Designing a small binder for the Gordonia head-to-tail stopper

The surface under study on the Gordonia head-to-tail stopper combines a short, tryptophan-bearing helical stretch, strands carrying basic and aromatic side chains, and a threonine-rich loop. All structures and binding effects here are computed, not measured.

Target sequence: MARDPLAMWWRMPVEVRRLIGSGPYGDTFDNDTQILGKLRSGNRLIRDATGAQVVSSSGAAFPVDTDTIPVGSQARLPGGGWRTVIAEARHQTGTGKTPDYYSIDLD

Starting binder: SDREEYLRIVRRYERRLQALAARRGSDDDVFDLFMDFLDTVREVEEEVEVSDDPVELFFEQFQRIFRRLDRD

Co-folded model of the target and the binder:
């Protein structure tokens, strides 16, 4: 694994609970965990898992080796409440020219 | 062409980064700008094979500027 040039930014604690199942009584989440990442502020127009355009009000980026946070999971940014993950992407170009990272977008 | 559009994007973000550094923008501002740049150029790169040289040069400039802001 190449050195992570973005490591100086992974300093903000983001609480995450990953969606592991859905049933007749609602969604099931894994245990809460804390991942150090970097907040992204500002609205973004993104495409969700179905290809529909939605507005994301906030998000976070993490080291590229972060365990996947599926769409439908919950995340809590510092000072905020739980929000739903509406998109996630692992950013690896394979060229080594741009940094690798993992991102989520929240509703 | 796609290459010409790609180069226009790179130049636009280079100007924005230099302006941000000139006004001593915050670490959060620098991060947001860089992520916006990456998201924008990846859309173009997905459709056309594009040389990595301009992106590599921008990233080197970005790292140099960021290190200066982080120390301040």
């Amino acid at each position: 694994m190449a050195r992570d040039p973005l490591a100086m930014w992974w300093r903000m604690p983001v609480e995450v609970r990953r969606l592991i199942g859905s049933g007749p009584y609602g969604d099931t989440f894994d245990n809460d965990t804390q991942i150090l990442g970097k907040l992204r502020s500002g609205n973004r127009l993104i495409r969700d898992a179905t290809g529909a355009q939605v507005v994301s009000s906030s998000g976070a980026a993490f080291p590229v080796d972060t365990d996947t946070i599926p769409v439908g999971s919950q995340a809590r940014l510092p000072g905020g409440g739980w929000r739903t993950v509406i998109a996630e992407a692992r950013h690896q170009t394979g060229t080594g020219k741009t940094p690798d990272y993992y991102s989520i977008d929240l509703d | 062409s796609d290459r010409e559009e790609y180069l226009r994007i790179v130049r636009r973000y280079e100007r924005r980064l230099q302006a941000l550094a000139a006004r001593r923008g915050s670490d959060d501002d620098v991060f947001d700008l860089f992520m916006d740049f990456l998201d924008t150029v990846r859309e173009v790169e997905e459709e056309v094979e594009v040389s990595d040289d301009p992106v590599e040069l921008f990233f080197e400039q970005f790292q140099r500027i960021f290190r200066r802001l982080d120390r301040d």

The binder has 72 residues in three helices and begins without a reliable predicted pose. Each round makes replacements in the baseline, the best design so far. Target residues are marked as such; all others are the binder's.

1. F59L, in helix 3, is predicted to bind about as well as the baseline. Neither the aromatic ring nor the smaller leucine yields a dependable pose, so there are no contacts to compare. F59 stays.

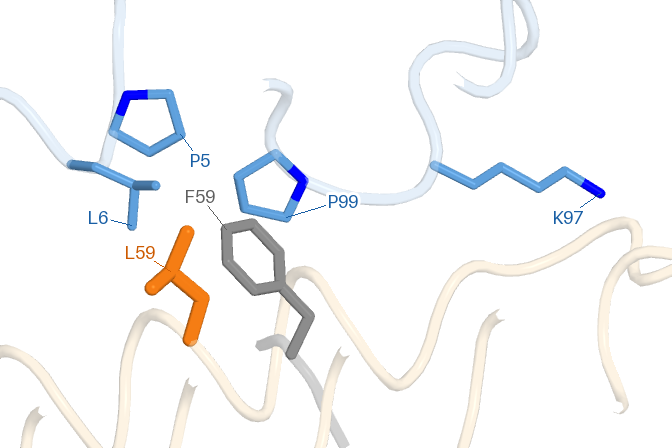
F59L near target P5, L6, K97 and P99, with the old side chain gray, the new one orange and the target blue. Throughout, dashed lines are the polar contacts of just the one model drawn; a bond that most other predictions lack is treated as absent in the text.

2. For modelled binding, D27S and F34L in helix 2 are inconsequential. Removing a charge and a ring still leaves the pose uncertain, and neither replacement is kept.

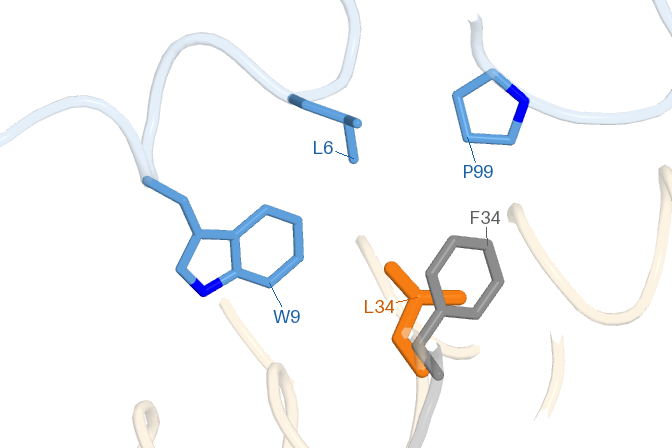
F34L near target L6, W9 and P99.

3. The computed effect of F34L and M35L in helix 2, with F66K in helix 3, is improved binding. A credible pose emerges: L34 rests on target W9, L35 on target R40 and Y101, and K66 on target M8 and W9. Lysine's hydrocarbon stem can cover such nonpolar groups while its charge stays wet. No single replacement can be credited, and all three enter the baseline.

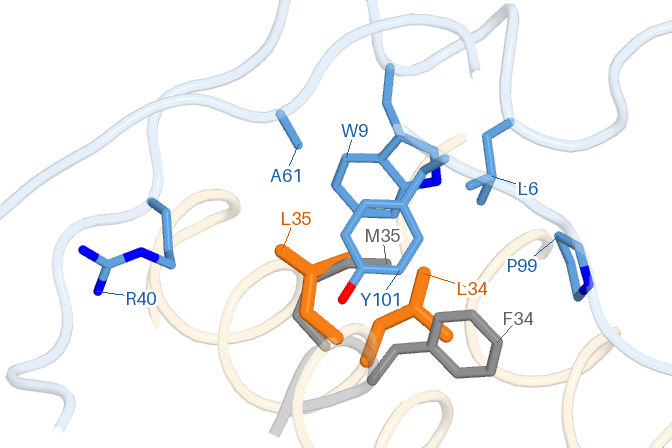
M35L and F34L with target L6, W9, R40, A61, P99 and Y101.

4. D27Y and L38F in helix 2, with Q63V and K66Y in helix 3, are predicted to bind far worse. Previously, D27 pairs with target K38, L38 lies on target T98 and P99, Q63 hydrogen-bonds to target P5 and W9, and K66 covers target M8 and W9. The pose now becomes uncertain, perhaps through added bulk and lost polar bonds. The set is dropped.

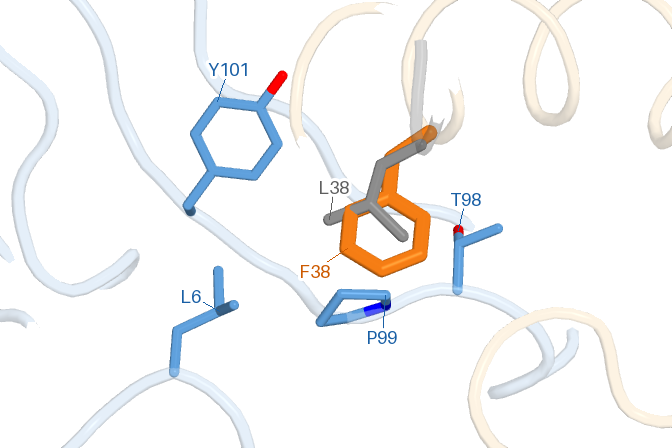
L38F with target L6, T98, P99 and Y101.

5. For predicted binding, A21V in helix 1 and D52A in helix 3 are beneficial. Position 21 stays off the target. Unlike the aspartate, A52 nestles against target K97, plausibly suiting its nonpolar stem, and D70 gains a salt bridge to target R11. Both replacements are kept.

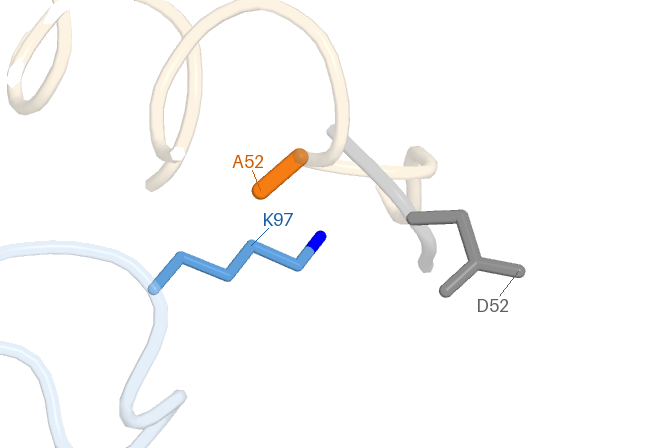
D52A beside target K97, with the old binder laid onto the new pose.

6. The modelled effect of L34I in helix 2 and V50Y in the following loop is much weaker binding. I34 still meets target W9, but Y50 loses valine's backbone hydrogen bond to target K97. V41, R67 and D70 also lose contacts, though D39 gains one. The large ring may displace the loop. Neither is kept.

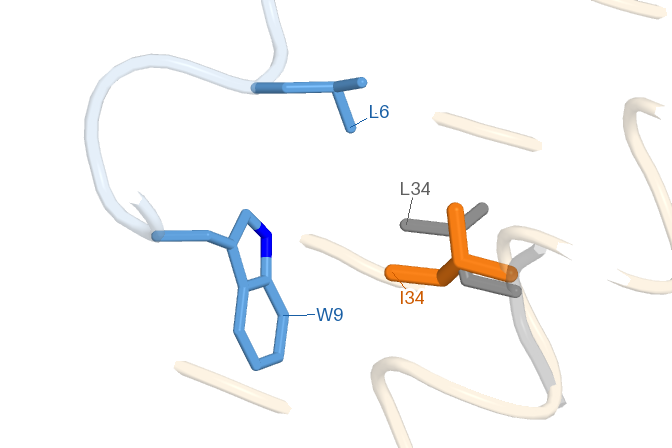
L34I with target L6 and W9.

7. F31Q and L35I, both in helix 2, are computed to bind far worse. F31 fits among target W9, W10, K38 and A61, while L35 lies on target R40 and Y101. The variant has no trustworthy pose and is discarded. Glutamine probably cannot replace the ring's broad nonpolar face, though isoleucine's branching may also matter.

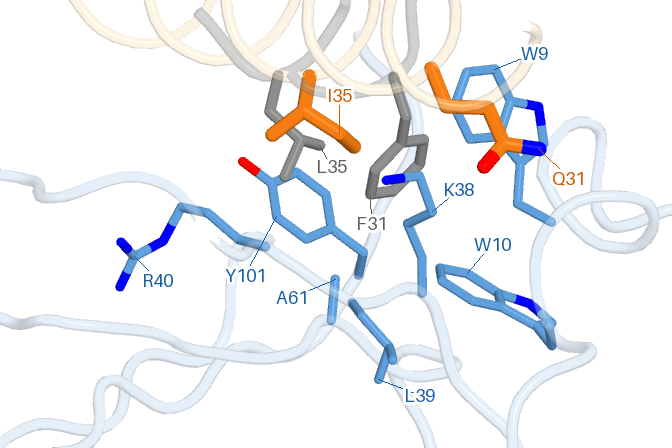
F31Q and L35I with target W9, W10, K38, L39, R40, A61 and Y101.

8. For predicted binding, F59V in helix 3 is beneficial. Phenylalanine presses on target P5, L6 and P99, whereas valine only grazes the prolines. Despite some losses elsewhere, L38 now reaches target L6, and F62 and Q63 pack against target W9. A smaller residue may let its neighbors settle closer; round 1 tested leucine before there was a firm pose to refine. V59 joins the baseline.

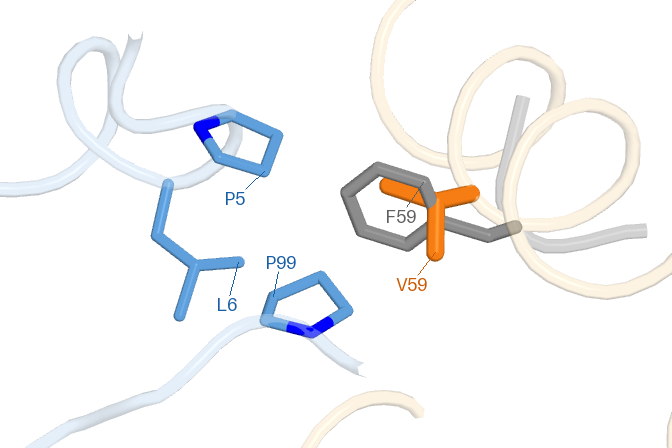
F59V with target P5, L6 and P99.

9. With D32N in helix 2 and V50I in the loop, computed binding is comparable to the baseline. N32 retains aspartate's hydrogen bonds to target S41, suggesting that the charge is dispensable. I50 preserves the backbone bond to target K97, while F62 slips off target W9. The baseline stands.

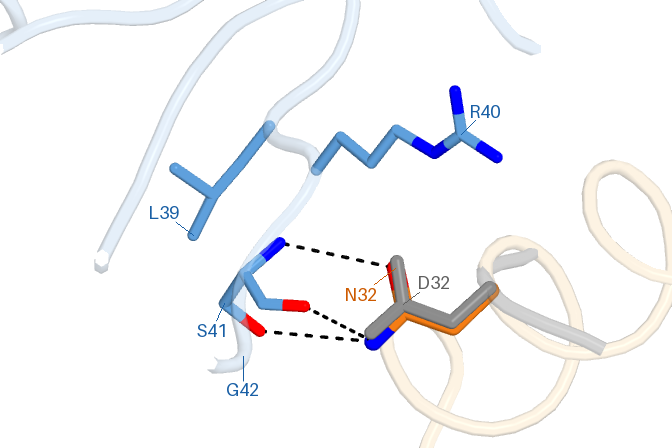
D32N with target L39, R40, S41 and G42.

10. V30L, V41A and E46R in helix 2, with D53E in helix 3, are predicted to bind better. L30 and R46 newly brush target W9 and T93, position 41 still skims target T98, and position 53 makes no lasting contact. The benefit may be indirect, since R42 now packs on target T98 and E49 pairs with target K97. All four carry forward.

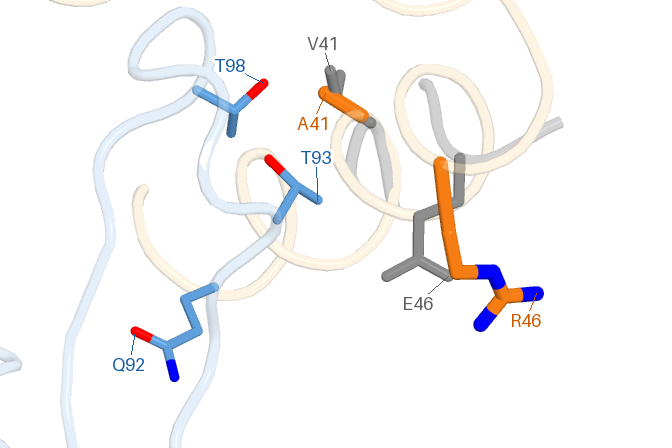
E46R and V41A with target Q92, T93 and T98.

11. For modelled binding, Y6F in helix 1 and V50I in the loop are beneficial. Position 6 gives up a faint touch on target T98, and position 50 keeps its backbone bond. R42, V55 and V59 gain packing on target Y101, T98 and P99 respectively, while L38, E45 and R67 lose contacts. These exchanges do not clearly explain the result. Both replacements are adopted.

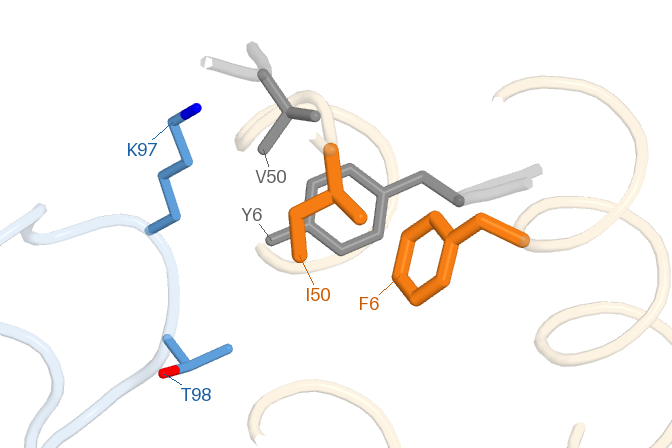
V50I and Y6F with target K97 and T98.

12. The predicted effect of D27T and E45D in helix 2, with Q63N in helix 3, is negligible. T27 forfeits the salt bridge to target K38. The shorter D45 loses target T93 but holds target T95 and K97, and N63 still bonds to the backbone of target P5. New packing by I50 and R67 may compensate. None is kept.

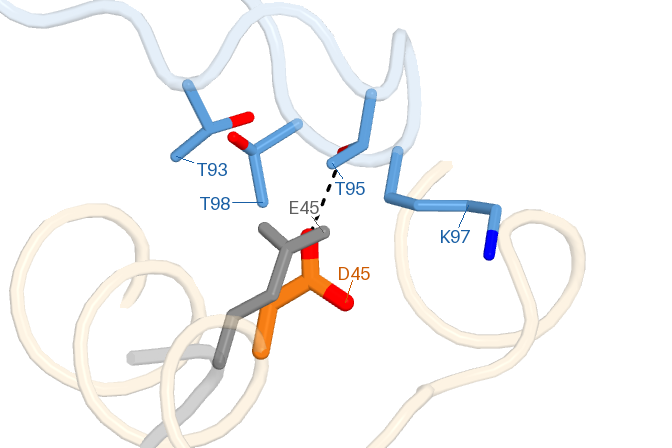
E45D with target T93, T95, K97 and T98.

13. L35M and R42K, in helix 2, are computed to bind about as well as the baseline. Methionine covers target R40 and Y101 as leucine does, and adds target L6. Lysine keeps arginine's hydrogen bond to the backbone of target P99, trading contacts with target Q92 and Y101 for target T98 and D100. Similar chemistry seems to suffice at both positions. The baseline is unchanged.

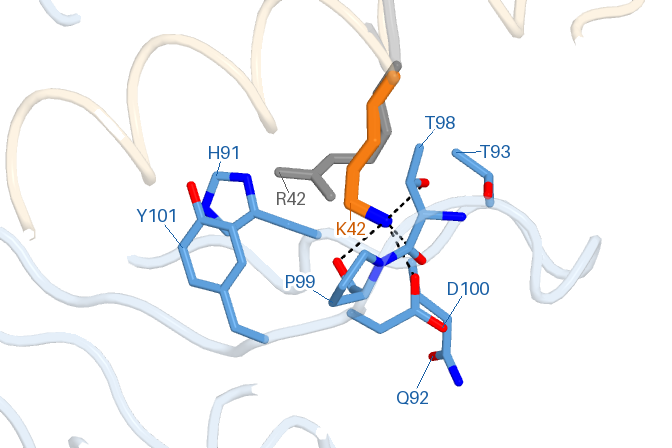
R42K with target H91, Q92, T93, T98, P99, D100 and Y101.

14. For predicted binding, F31A and D39W in helix 2, I50T in the loop and F62L in helix 3 are very harmful. No reliable pose remains. The set removes two rings that lie against target W9 and puts a bulky indole where D39 hydrogen-bonds to target Y101; I50's backbone bond goes with the pose. Blame cannot be apportioned, and all are dropped.

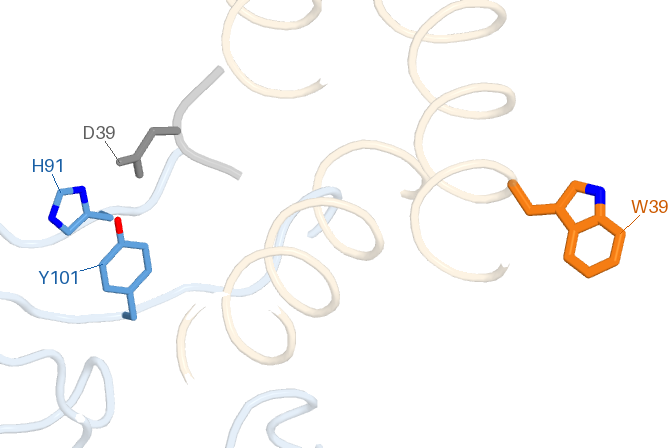
D39W near target H91 and Y101, with the variant laid onto the earlier pose.

15. With D32N, R42L and E45Q in helix 2 and R67K in helix 3, modelled binding is reduced. Positions 32 and 67 behave as before. L42 retains only target T93 from arginine's broad network, and Q45 loses glutamate's hydrogen bonds to target T93 and T95. This target loop appears to favor charged, hydrogen-bonding partners, so the losses at 42 and 45 are the likely cause. The baseline holds.

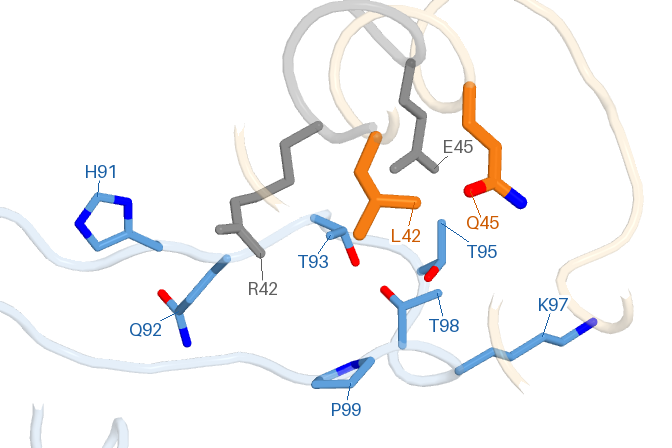
R42L and E45Q with target H91, Q92, T93, T95, K97, T98 and P99.

16. L35N, in helix 2, is predicted to bind far worse. Leucine packs against target R40 and Y101, but asparagine scarcely reaches the tyrosine, and D32 and R42 each lose a contact. As a lone replacement, it is good evidence that this spot needs a sizable nonpolar side chain. L35 stays.

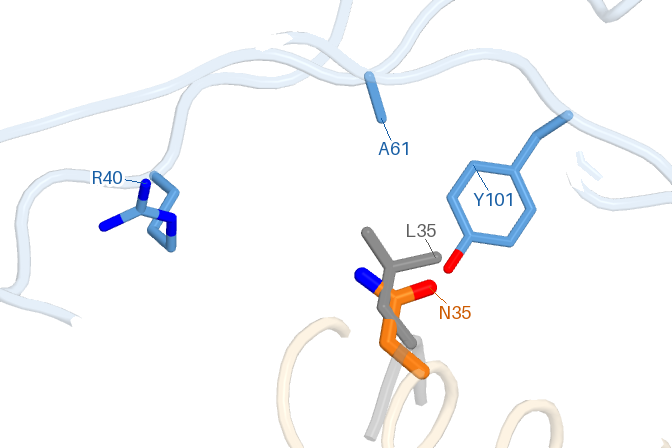
L35N with target R40, A61 and Y101.

17. For computed binding, T40V in helix 2 and Q63N in helix 3 make little difference. Position 40 has no steady partner either way. N63 keeps target P5 and M8 and swaps packing on target W9 for a hydrogen bond, so either amide seems adequate. Neither is adopted.

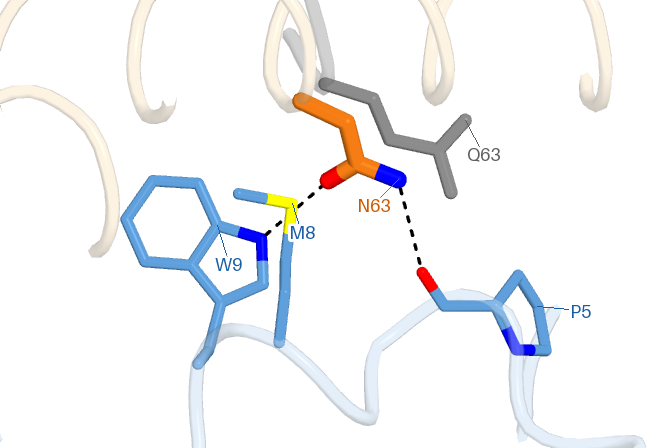
Q63N with target P5, M8 and W9.

18. The predicted effect of D28E and F31R in helix 2, with E49Y in the loop, is sharply reduced binding. In the baseline, D28 and E49 form salt bridges to target K38 and K97; the variant has no dependable pose. Arginine in place of the ring may be repelled by target K38, and tyrosine cannot supply E49's charge. The set is discarded.

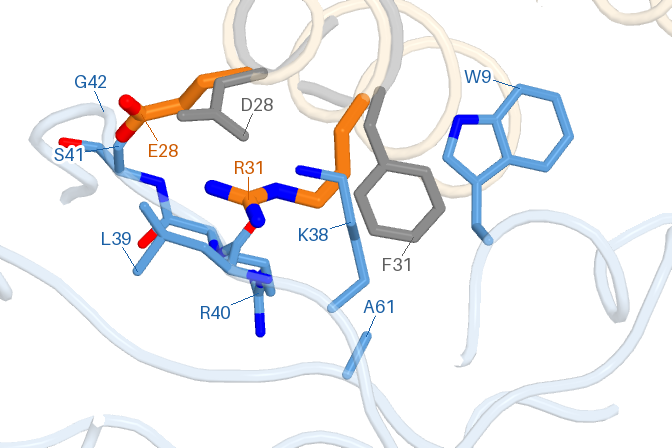
F31R and D28E near target W9, K38, L39, R40, S41, G42 and A61, with the variant laid onto the earlier pose.

19. F31T in helix 2 and K66N in helix 3 are modelled as binding far worse. T31 keeps only target K38, and N66 leaves target M8 and barely reaches target W9. D28 shifts from target K38 to target S41, which D32 releases. Both new side chains are probably too short and polar to cover the tryptophans. Neither is kept.

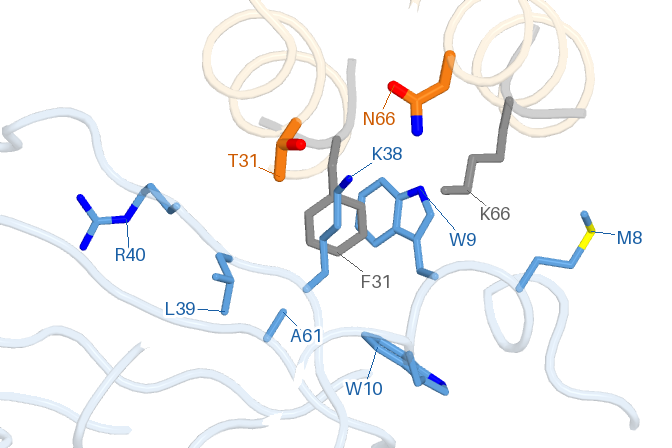
F31T and K66N with target M8, W9, W10, K38, L39, R40 and A61.

The best design is the baseline from round 11, with a confidently modelled interface and far better predicted binding than the start.

Final binder: SDREEFLRIVRRYERRLQALVARRGSDDDLFDLLLDFLDTAREVEREVEISAEPVELFVEQFQRIKRRLDRD

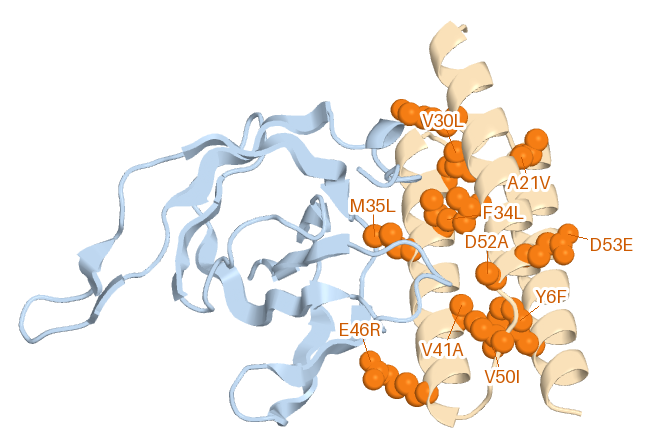
The final complex, with the target pale blue, the binder pale orange and side chains that differ from the start as orange spheres.

The predictions favor a nonpolar center on helix 2: phenylalanine at 31 against target W9 and W10, leucines at 34 and 38 on target L6, and leucine or methionine at 35 over target R40 and Y101. Helix 3 completes it with a small V59 on target P99, and with F62, an amide at 63 and the long K66 around target W9.

Around this center, they favor acids at 28 and 49, and less strictly at 27, facing target K38 and K97. Aspartate or asparagine at 32 suits target S41, and D39 suits target Y101. The target's threonine-rich loop is best met by arginine or lysine at 42, an acid at 45, valine or isoleucine at 50 and alanine at 52.

The clearest things to avoid are a small polar residue at 35 and a bulky ring at 59. Every variant lacking F31 is also predicted to bind far worse, though each carries other replacements. Evidence from grouped replacements likewise argues against large rings at 38, 39 and 50, and against removing the charges at 42 and 45.